The target was a bacterial acyl carrier protein: MIRKEVLNNINDIFNDIFNDESIVITEASSAKDIDEWDSLNNIQIVVAVEKKFKIRFKASEISGWNNVGEMCDSIETLLQQK

The starting antibody Fv, numbered sequentially along each chain, was: VH: QVQLVQSGAEVKKPGSSVKVSCKASGGTLSNSVISWVRQAPGQGLEWMGWIVPLEERTNYAQKFQGRVIITADESSNTAYMELNSLKSEDTAVYYCAKAPLYYDSRGRLKAGSEFQIWGQGTMVTVSS VL: DIVLTQTPLSLPVSLGDQASISCRSSQSLLDNDGDNSLHWYLQKPGQSPKLLIYKASNRASGVPDRFSGSGSGTDFTLKISRVEAEDLGVYFCSQGVRIRNITFGAGTKLELK

Folding the sequences together gives this model.
Amino acid sequence: MIRKEVLNNINDIFNDIFNDESIVITEASSAKDIDEWDSLNNIQIVVAVEKKFKIRFKASEISGWNNVGEMCDSIETLLQQK
Amino acid sequence: QVQLVQSGAEVKKPGSSVKVSCKASGGTLSNSVISWVRQAPGQGLEWMGWIVPLEERTNYAQKFQGRVIITADESSNTAYMELNSLKSEDTAVYYCAKAPLYYDSRGRLKAGSEFQIWGQGTMVTVSS
Amino acid sequence: DIVLTQTPLSLPVSLGDQASISCRSSQSLLDNDGDNSLHWYLQKPGQSPKLLIYKASNRASGVPDRFSGSGSGTDFTLKISRVEAEDLGVYFCSQGVRIRNITFGAGTKLELK
Repeated sequence: MIRKEVLNNINDIFNDIFNDESIVITEASSAKDIDEWDSLNNIQIVVAVEKKFKIRFKASEISGWNNVGEMCDSIETLLQQK
Repeated sequence: QVQLVQSGAEVKKPGSSVKVSCKASGGTLSNSVISWVRQAPGQGLEWMGWIVPLEERTNYAQKFQGRVIITADESSNTAYMELNSLKSEDTAVYYCAKAPLYYDSRGRLKAGSEFQIWGQGTMVTVSS
Repeated sequence: DIVLTQTPLSLPVSLGDQASISCRSSQSLLDNDGDNSLHWYLQKPGQSPKLLIYKASNRASGVPDRFSGSGSGTDFTLKISRVEAEDLGVYFCSQGVRIRNITFGAGTKLELK
């Protein structure tokens, strides 16, 4: 799965969880930029991402992300390991 | 001042494909949502789909899902719409149109839906 | 799909008349930011559509102030205070509250009596 497809799927997940189709997610997007991205919604996002890509994140990965680009890095790494 | 210039008119046979180009000048596609909208002779406007070139993210109208492919090439500042398996009903003028990507008052990046700039249109005629 | 119903479909006028065009939506067009995602376009014969009004009431750049938009939720109106010859053509409304499925009204033809 190419990087752009990973990002597109993440954008769909954010749109669905936030119920707002107009929000655009880039690799630079972070919780500082998206008010709706709080600790509760972060759990929902992580669960949805794990389900979509059929992967499991380690807690250390989740806590280390500064932006969506780093989440994409973790996803791609885990997909290569399958 | 951004302008959208489309490729020229095409005459196609049923079952073939067409690829229409939409080149931006006076600005970049990277700050845009590019939609494709068609208009059959004497008819209204029909939205086909869009691309956000920054992400290469697309959405297609249900009617065209599986037949339309929308792409963008950042190096040439050009978006493309390819429509496959053409039928006589696909005879129409095809427009590209630009809507904004913008930051809202809360700092979120949002896709707008108002088509601020339209290409000149490309007539595609499908006849046997 | 969100259906936009425009009335009338044809509006014969004399130059200088006030004209009023309605667009009614099958669902509310109020977005999460409190904006009505309803837009108006004019298509003159042989030309591409041009944006007139965005988000129900905002005039696009270069649009004369004789054009005004109003309404909220499901019921929207475009008014032209004094019709000029350059205003003749077909007016379309569109919605983008469902940005993954943009739809247009069928159009209203503004034409001379």

All structures and binding outcomes described here were predicted, and none rests on an affinity measurement.

The first design combined VH K110S with VL N32D, and its predicted affinity was far lower than that of the starting Fv, which served as the reference. In CDR-H3, VH Lys110 had formed a salt bridge with target Asp20, hydrogen-bonded to Ser22 and lain against Ser22 and Ile23. In CDR-L1, VL Asn32 had hydrogen-bonded to the backbone of target Asn19. The variant could not be placed reliably, so its contacts were unknown.

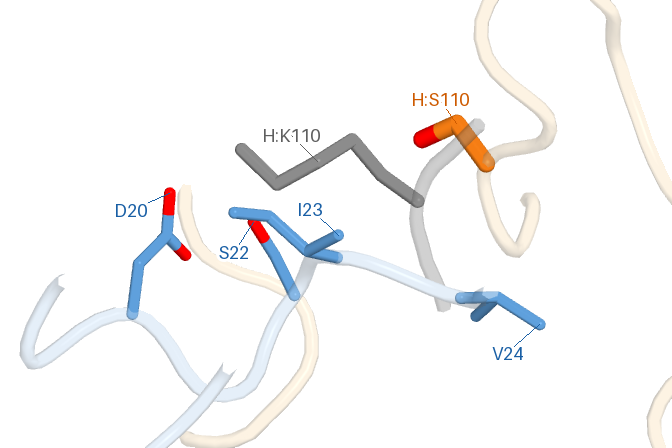
VH K110S near target Asp20, Ser22 and Ile23, with the old side chain gray, the new one orange and target residues blue. Each close-up shows one of several predicted models, with close polar atoms joined by dashes; the text goes by what most predictions agree on, which may be fewer bonds.

With VH K110Q and VL I99E, predicted affinity fell sharply, and no dependable complex emerged. VL Ile99, in CDR-L3, had packed against target Glu21 and made a backbone hydrogen bond to it. Removing a positive charge and adding a negative one plausibly suited this acidic loop poorly.

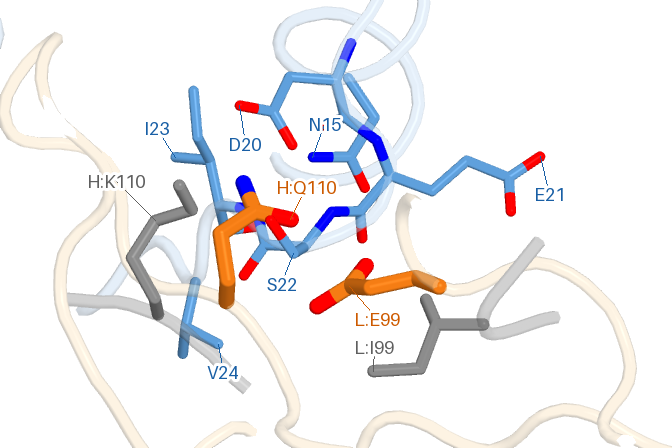
VH K110Q and VL I99E, overlaid on the reference pose, near target Asp20, Glu21 and Ser22.

VH L109N with VH A111L made binding far less likely, by the model, and left the pose uncertain. These CDR-H3 positions had paired backbone to backbone with target Val24 and Ser22, respectively. VH Leu109 had also packed against Val24, a nonpolar contact that asparagine would probably make less well.

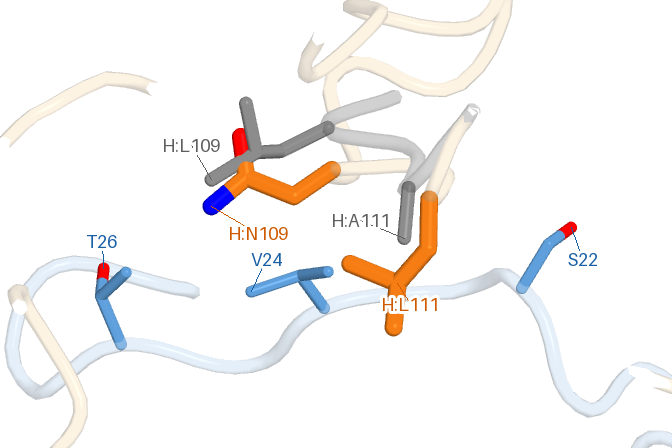
VH L109N and A111L, overlaid on the reference pose, near target Ser22 and Val24.

Pairing VH L101I with VL N32I gave much lower predicted affinity. VH Leu101, in CDR-H3, had only grazed target Val24. An isoleucine side chain at VL 32 could not hydrogen-bond to target Asn19, but without a trustworthy structure the cause remained open.

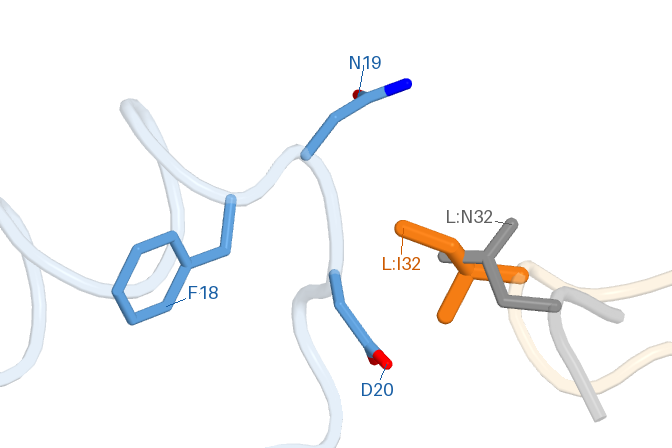
VL N32I, overlaid on the reference pose, near target Phe18, Asn19 and Asp20.

VH K110Y alone caused a steep fall in predicted affinity. No clear binding mode was found, and the result suggested that an aromatic ring could not replace the flexible, charged lysine beside target Asp20.

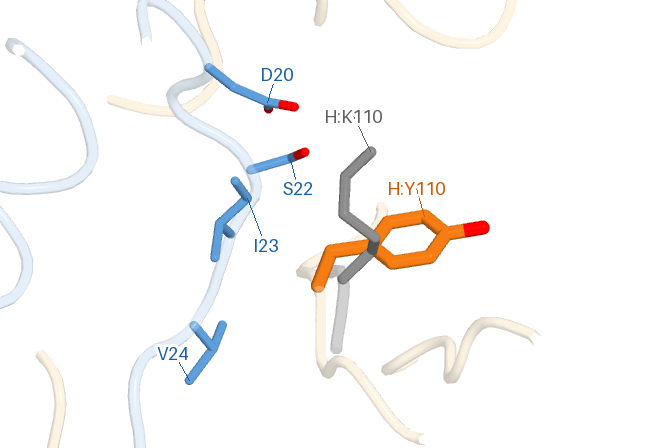
VH K110Y near target Asp20, Ser22 and Ile23.

A design with VH L109I and VL R100Y was far less likely to bind, by the model, and its placement was unresolved. VL Arg100, in CDR-L3, had formed a salt bridge with target Asp12, hydrogen-bonded to Asn15 and contacted Glu21. Either the lost charge or the altered branching beside target Val24 could have contributed.

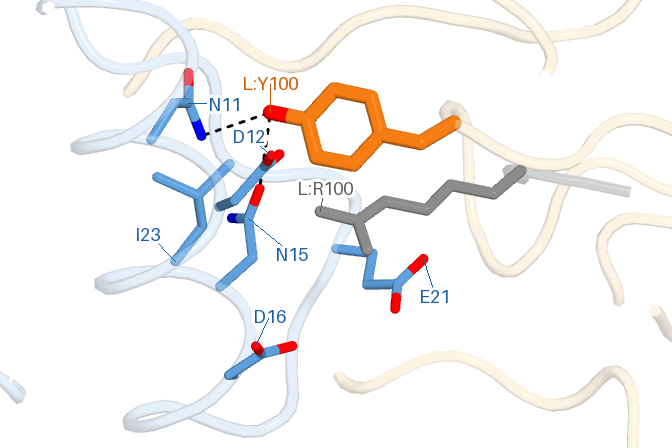
VL R100Y near target Asp12, Asn15 and Glu21.

When VH K110Y was joined by VL N32H, predicted affinity was again far below the reference, with no reliable pose. Histidine at the position facing target Asn19 evidently did not compensate for losing the lysine.

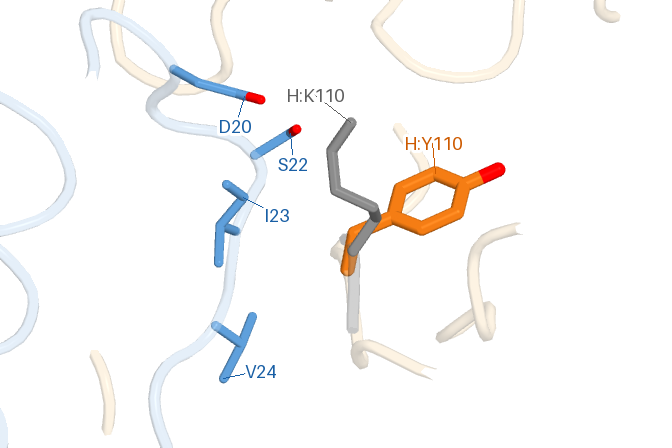
VH K110Y beside the target loop from Asp20 to Val24.

With VH E55T, predicted affinity rose sharply, and this design became the reference. The CDR-H2 glutamate had only skimmed the target, whereas threonine packed against target Leu7 in the helix and Thr26 in the loop. A compact, uncharged side chain with a methyl group appeared to suit this partly nonpolar site. Elsewhere, VH Arg106 gained packing with target Glu36, and VH Lys110 lost its hydrogen bond to Ser22.

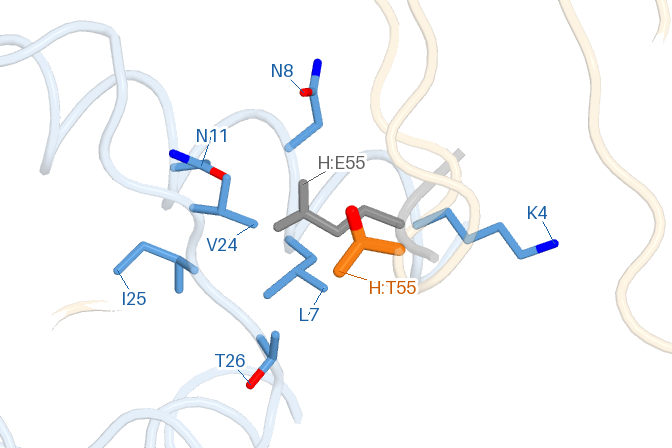
VH E55T near target Leu7, Val24 and Thr26.

Adding VH E56Q and VH R108D lowered predicted affinity. In CDR-H2, VH Gln56 still lay against target Lys4 but lacked the glutamate's salt bridge. In CDR-H3, VH Asp108 touched target Ile34 and hydrogen-bonded to the Asp35 backbone, but the arginine's salt bridges to Asp20 and Glu36 were gone. New salt bridges from VL Arg100 to target Asp16 and Glu21 apparently did not offset these losses.

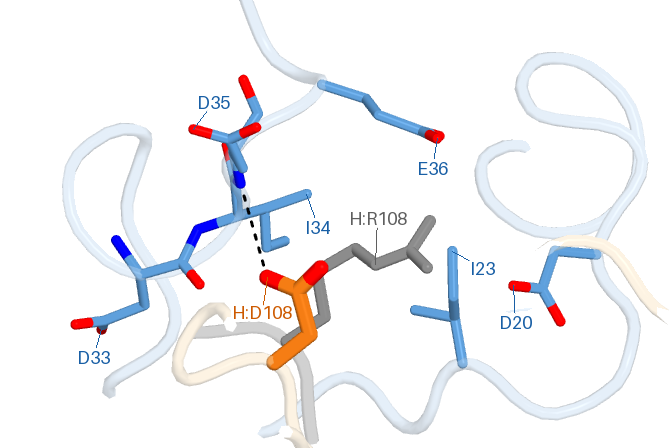
VH R108D near target Asp20, Ile34, Asp35 and Glu36.

VH T55W made the Fv much less likely to bind, by the model. Tryptophan kept contact with target Thr26 and reached Val24, but gave up Leu7, while VH Glu56 no longer packed against target Lys4. The ring was probably too bulky for the site.

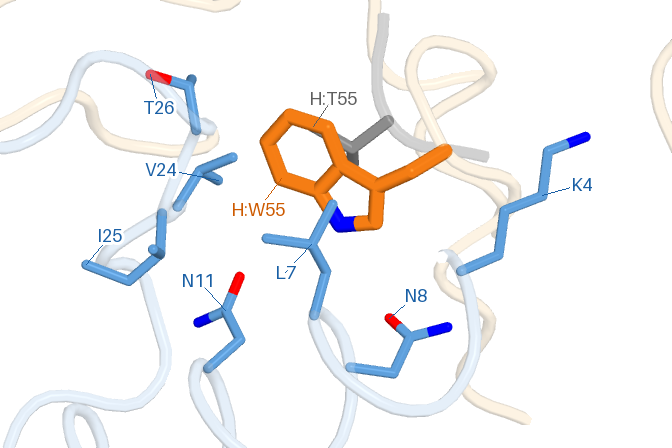
VH T55W near target Lys4, Leu7, Val24 and Thr26.

For VH R57S with VL R100Y, predicted affinity was far lower. VH Arg57, in CDR-H2, had lain along target Asn8 and Asn11, hydrogen-bonded to Asn8 and Asn15, and paired with Asp12; serine merely brushed Asn8. VL Tyr100 retained only packing against target Glu21. Both chains thus lost their links to Asp12 and Asn15, which likely loosened the hold on the helix.

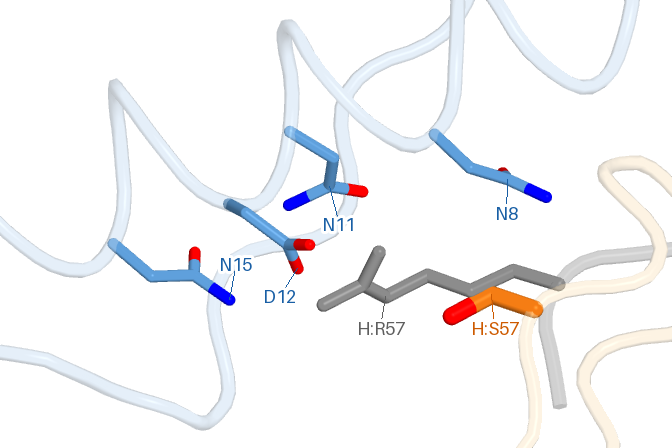
VH R57S near target Asn8, Asn11, Asp12 and Asn15.

VH R57F with VH A111M raised predicted affinity, and both were carried into the new reference. Phenylalanine preserved packing against target Asn8 and Asn11 without the arginine's polar bonds, and VH Glu56 gained a backbone hydrogen bond to Asn8. Methionine kept the backbone pairing with target Ser22 and added packing against Ser22 and Val24. Better surface coverage may have outweighed the lost bonds, although neither substitution was tested alone.

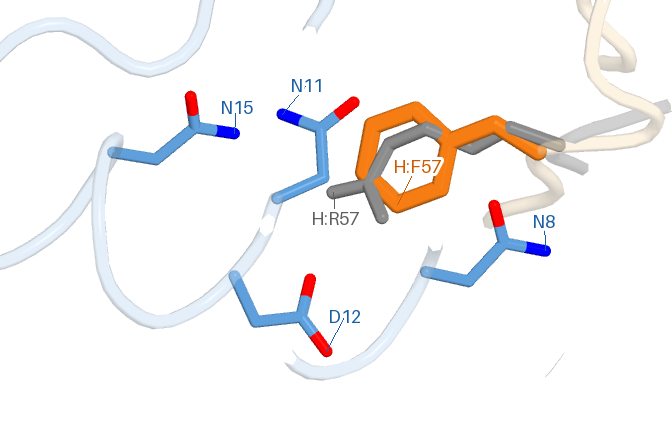
VH R57F near target Asn8, Asn11 and Asp12.

After VH T55D, predicted affinity fell. Aspartate made only glancing contact where threonine had rested against target Leu7 and Thr26. Like the original glutamate, it suggested that a carboxylate was a poor match here, even on a short side chain.

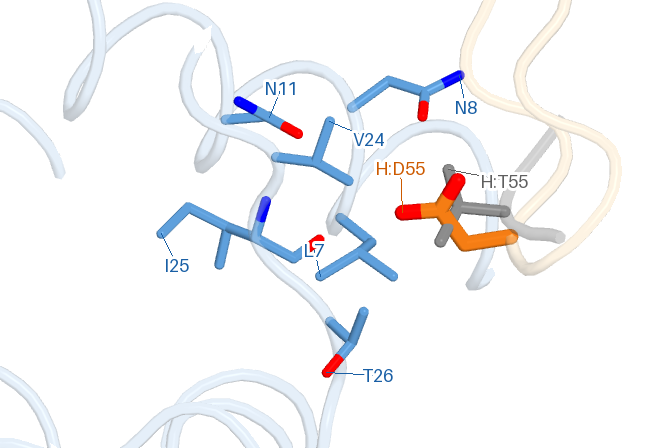
VH T55D near target Leu7 and Thr26.

The VL R100G design was less likely to bind, by the model. Glycine made a backbone hydrogen bond to target Glu21, but lost the arginine's packing there and its salt bridge to Asp12, which probably explained the decline.

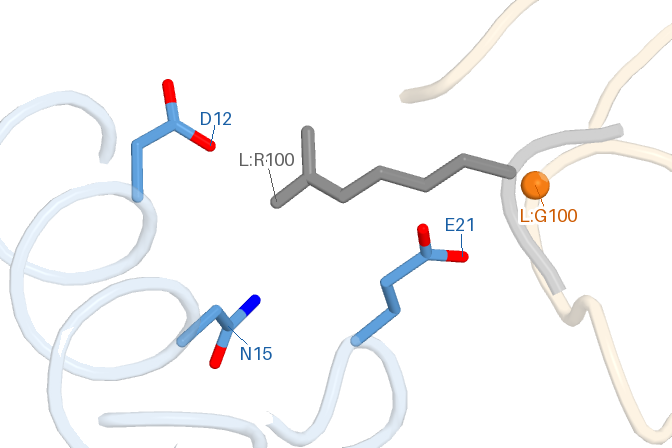
VL R100G near target Asp12, Asn15 and Glu21.

VL I99P with VL R100K gave higher predicted affinity, and this design replaced the reference. Proline maintained packing against target Glu21 and Ser22 but lost the backbone hydrogen bond to Glu21, which VL Lys100 now supplied. The lysine also kept the salt bridge to target Asp12 and added packing and a hydrogen bond at Asn15. Proline may have stiffened CDR-L3, or lysine may have fitted better; their effects could not be separated.

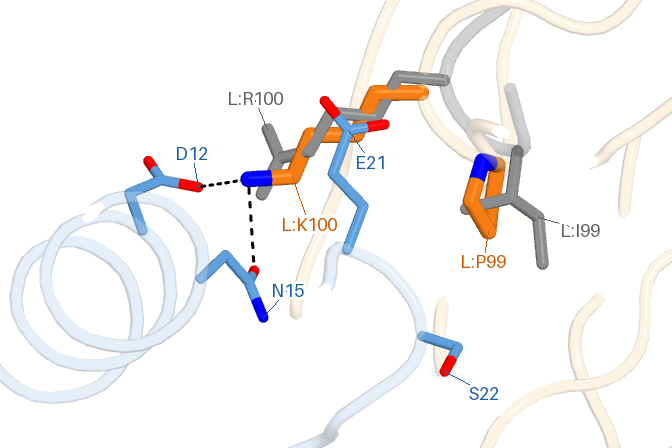
VL I99P and R100K near target Asp12, Asn15, Glu21 and Ser22.

With VH L101Y and VH K110N, predicted affinity fell steeply. VH Leu101 packed against target Val24 in this reference, but tyrosine scarcely reached it. Asparagine retained the contacts with target Ser22 while losing Ile23 and the Asp20 salt bridge, consistent with a need for lysine's length and charge. Contacts from VH Val52 to target Val24 and from VH Arg106 to Asp35 also disappeared.

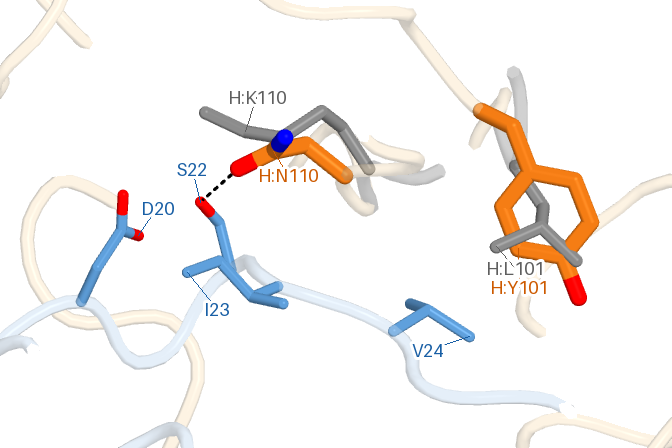
VH L101Y and K110N near target Asp20, Ser22, Ile23 and Val24.

The best design overall carried VH E55T, R57F and A111M with VL I99P and R100K. It had a confidently modelled interface and far higher predicted affinity than the starting Fv.

Its sequence was: VH: QVQLVQSGAEVKKPGSSVKVSCKASGGTLSNSVISWVRQAPGQGLEWMGWIVPLTEFTNYAQKFQGRVIITADESSNTAYMELNSLKSEDTAVYYCAKAPLYYDSRGRLKMGSEFQIWGQGTMVTVSS VL: DIVLTQTPLSLPVSLGDQASISCRSSQSLLDNDGDNSLHWYLQKPGQSPKLLIYKASNRASGVPDRFSGSGSGTDFTLKISRVEAEDLGVYFCSQGVRPKNITFGAGTKLELK

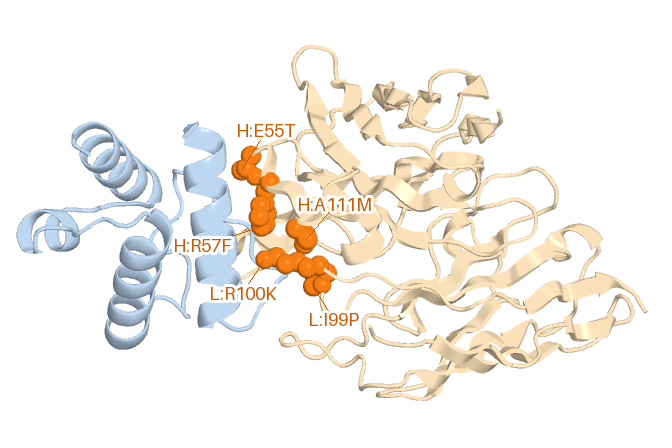
The final complex, with the target pale blue, the binder pale orange and side chains that differ from the start as orange spheres.

Along the target loop, the predictions favored backbone pairing from VH 109 and 111, with nonpolar VH Val52, Leu101, Leu109 and Met111 gathered around target Val24. Along the helix, they favored a small, neutral threonine at VH 55 against target Leu7 and nearby Thr26, an acidic VH 56 facing Lys4, and a large side chain at VH 57 covering Asn8 and Asn11. The target's acidic residues were best met by positive charges: VH Lys110 at Asp20, VH Arg106 at Asp35, VH Arg108 at Glu36, VL Arg98 at Glu21 and VL Lys100 at Asp12. VL Pro99 against target Glu21 and Ser22, and VL Asn32 at the Asn19 backbone, completed the interface.

Single substitutions supported the preferences at VH 55, VH 110 and VL 100; the rest were inferred from paired substitutions or contacts alone. The predictions argued against replacing VH Lys110, removing the positive charge at VL 100, putting a bulky or acidic residue at VH 55, or adding carboxylates opposite the target's acidic loops.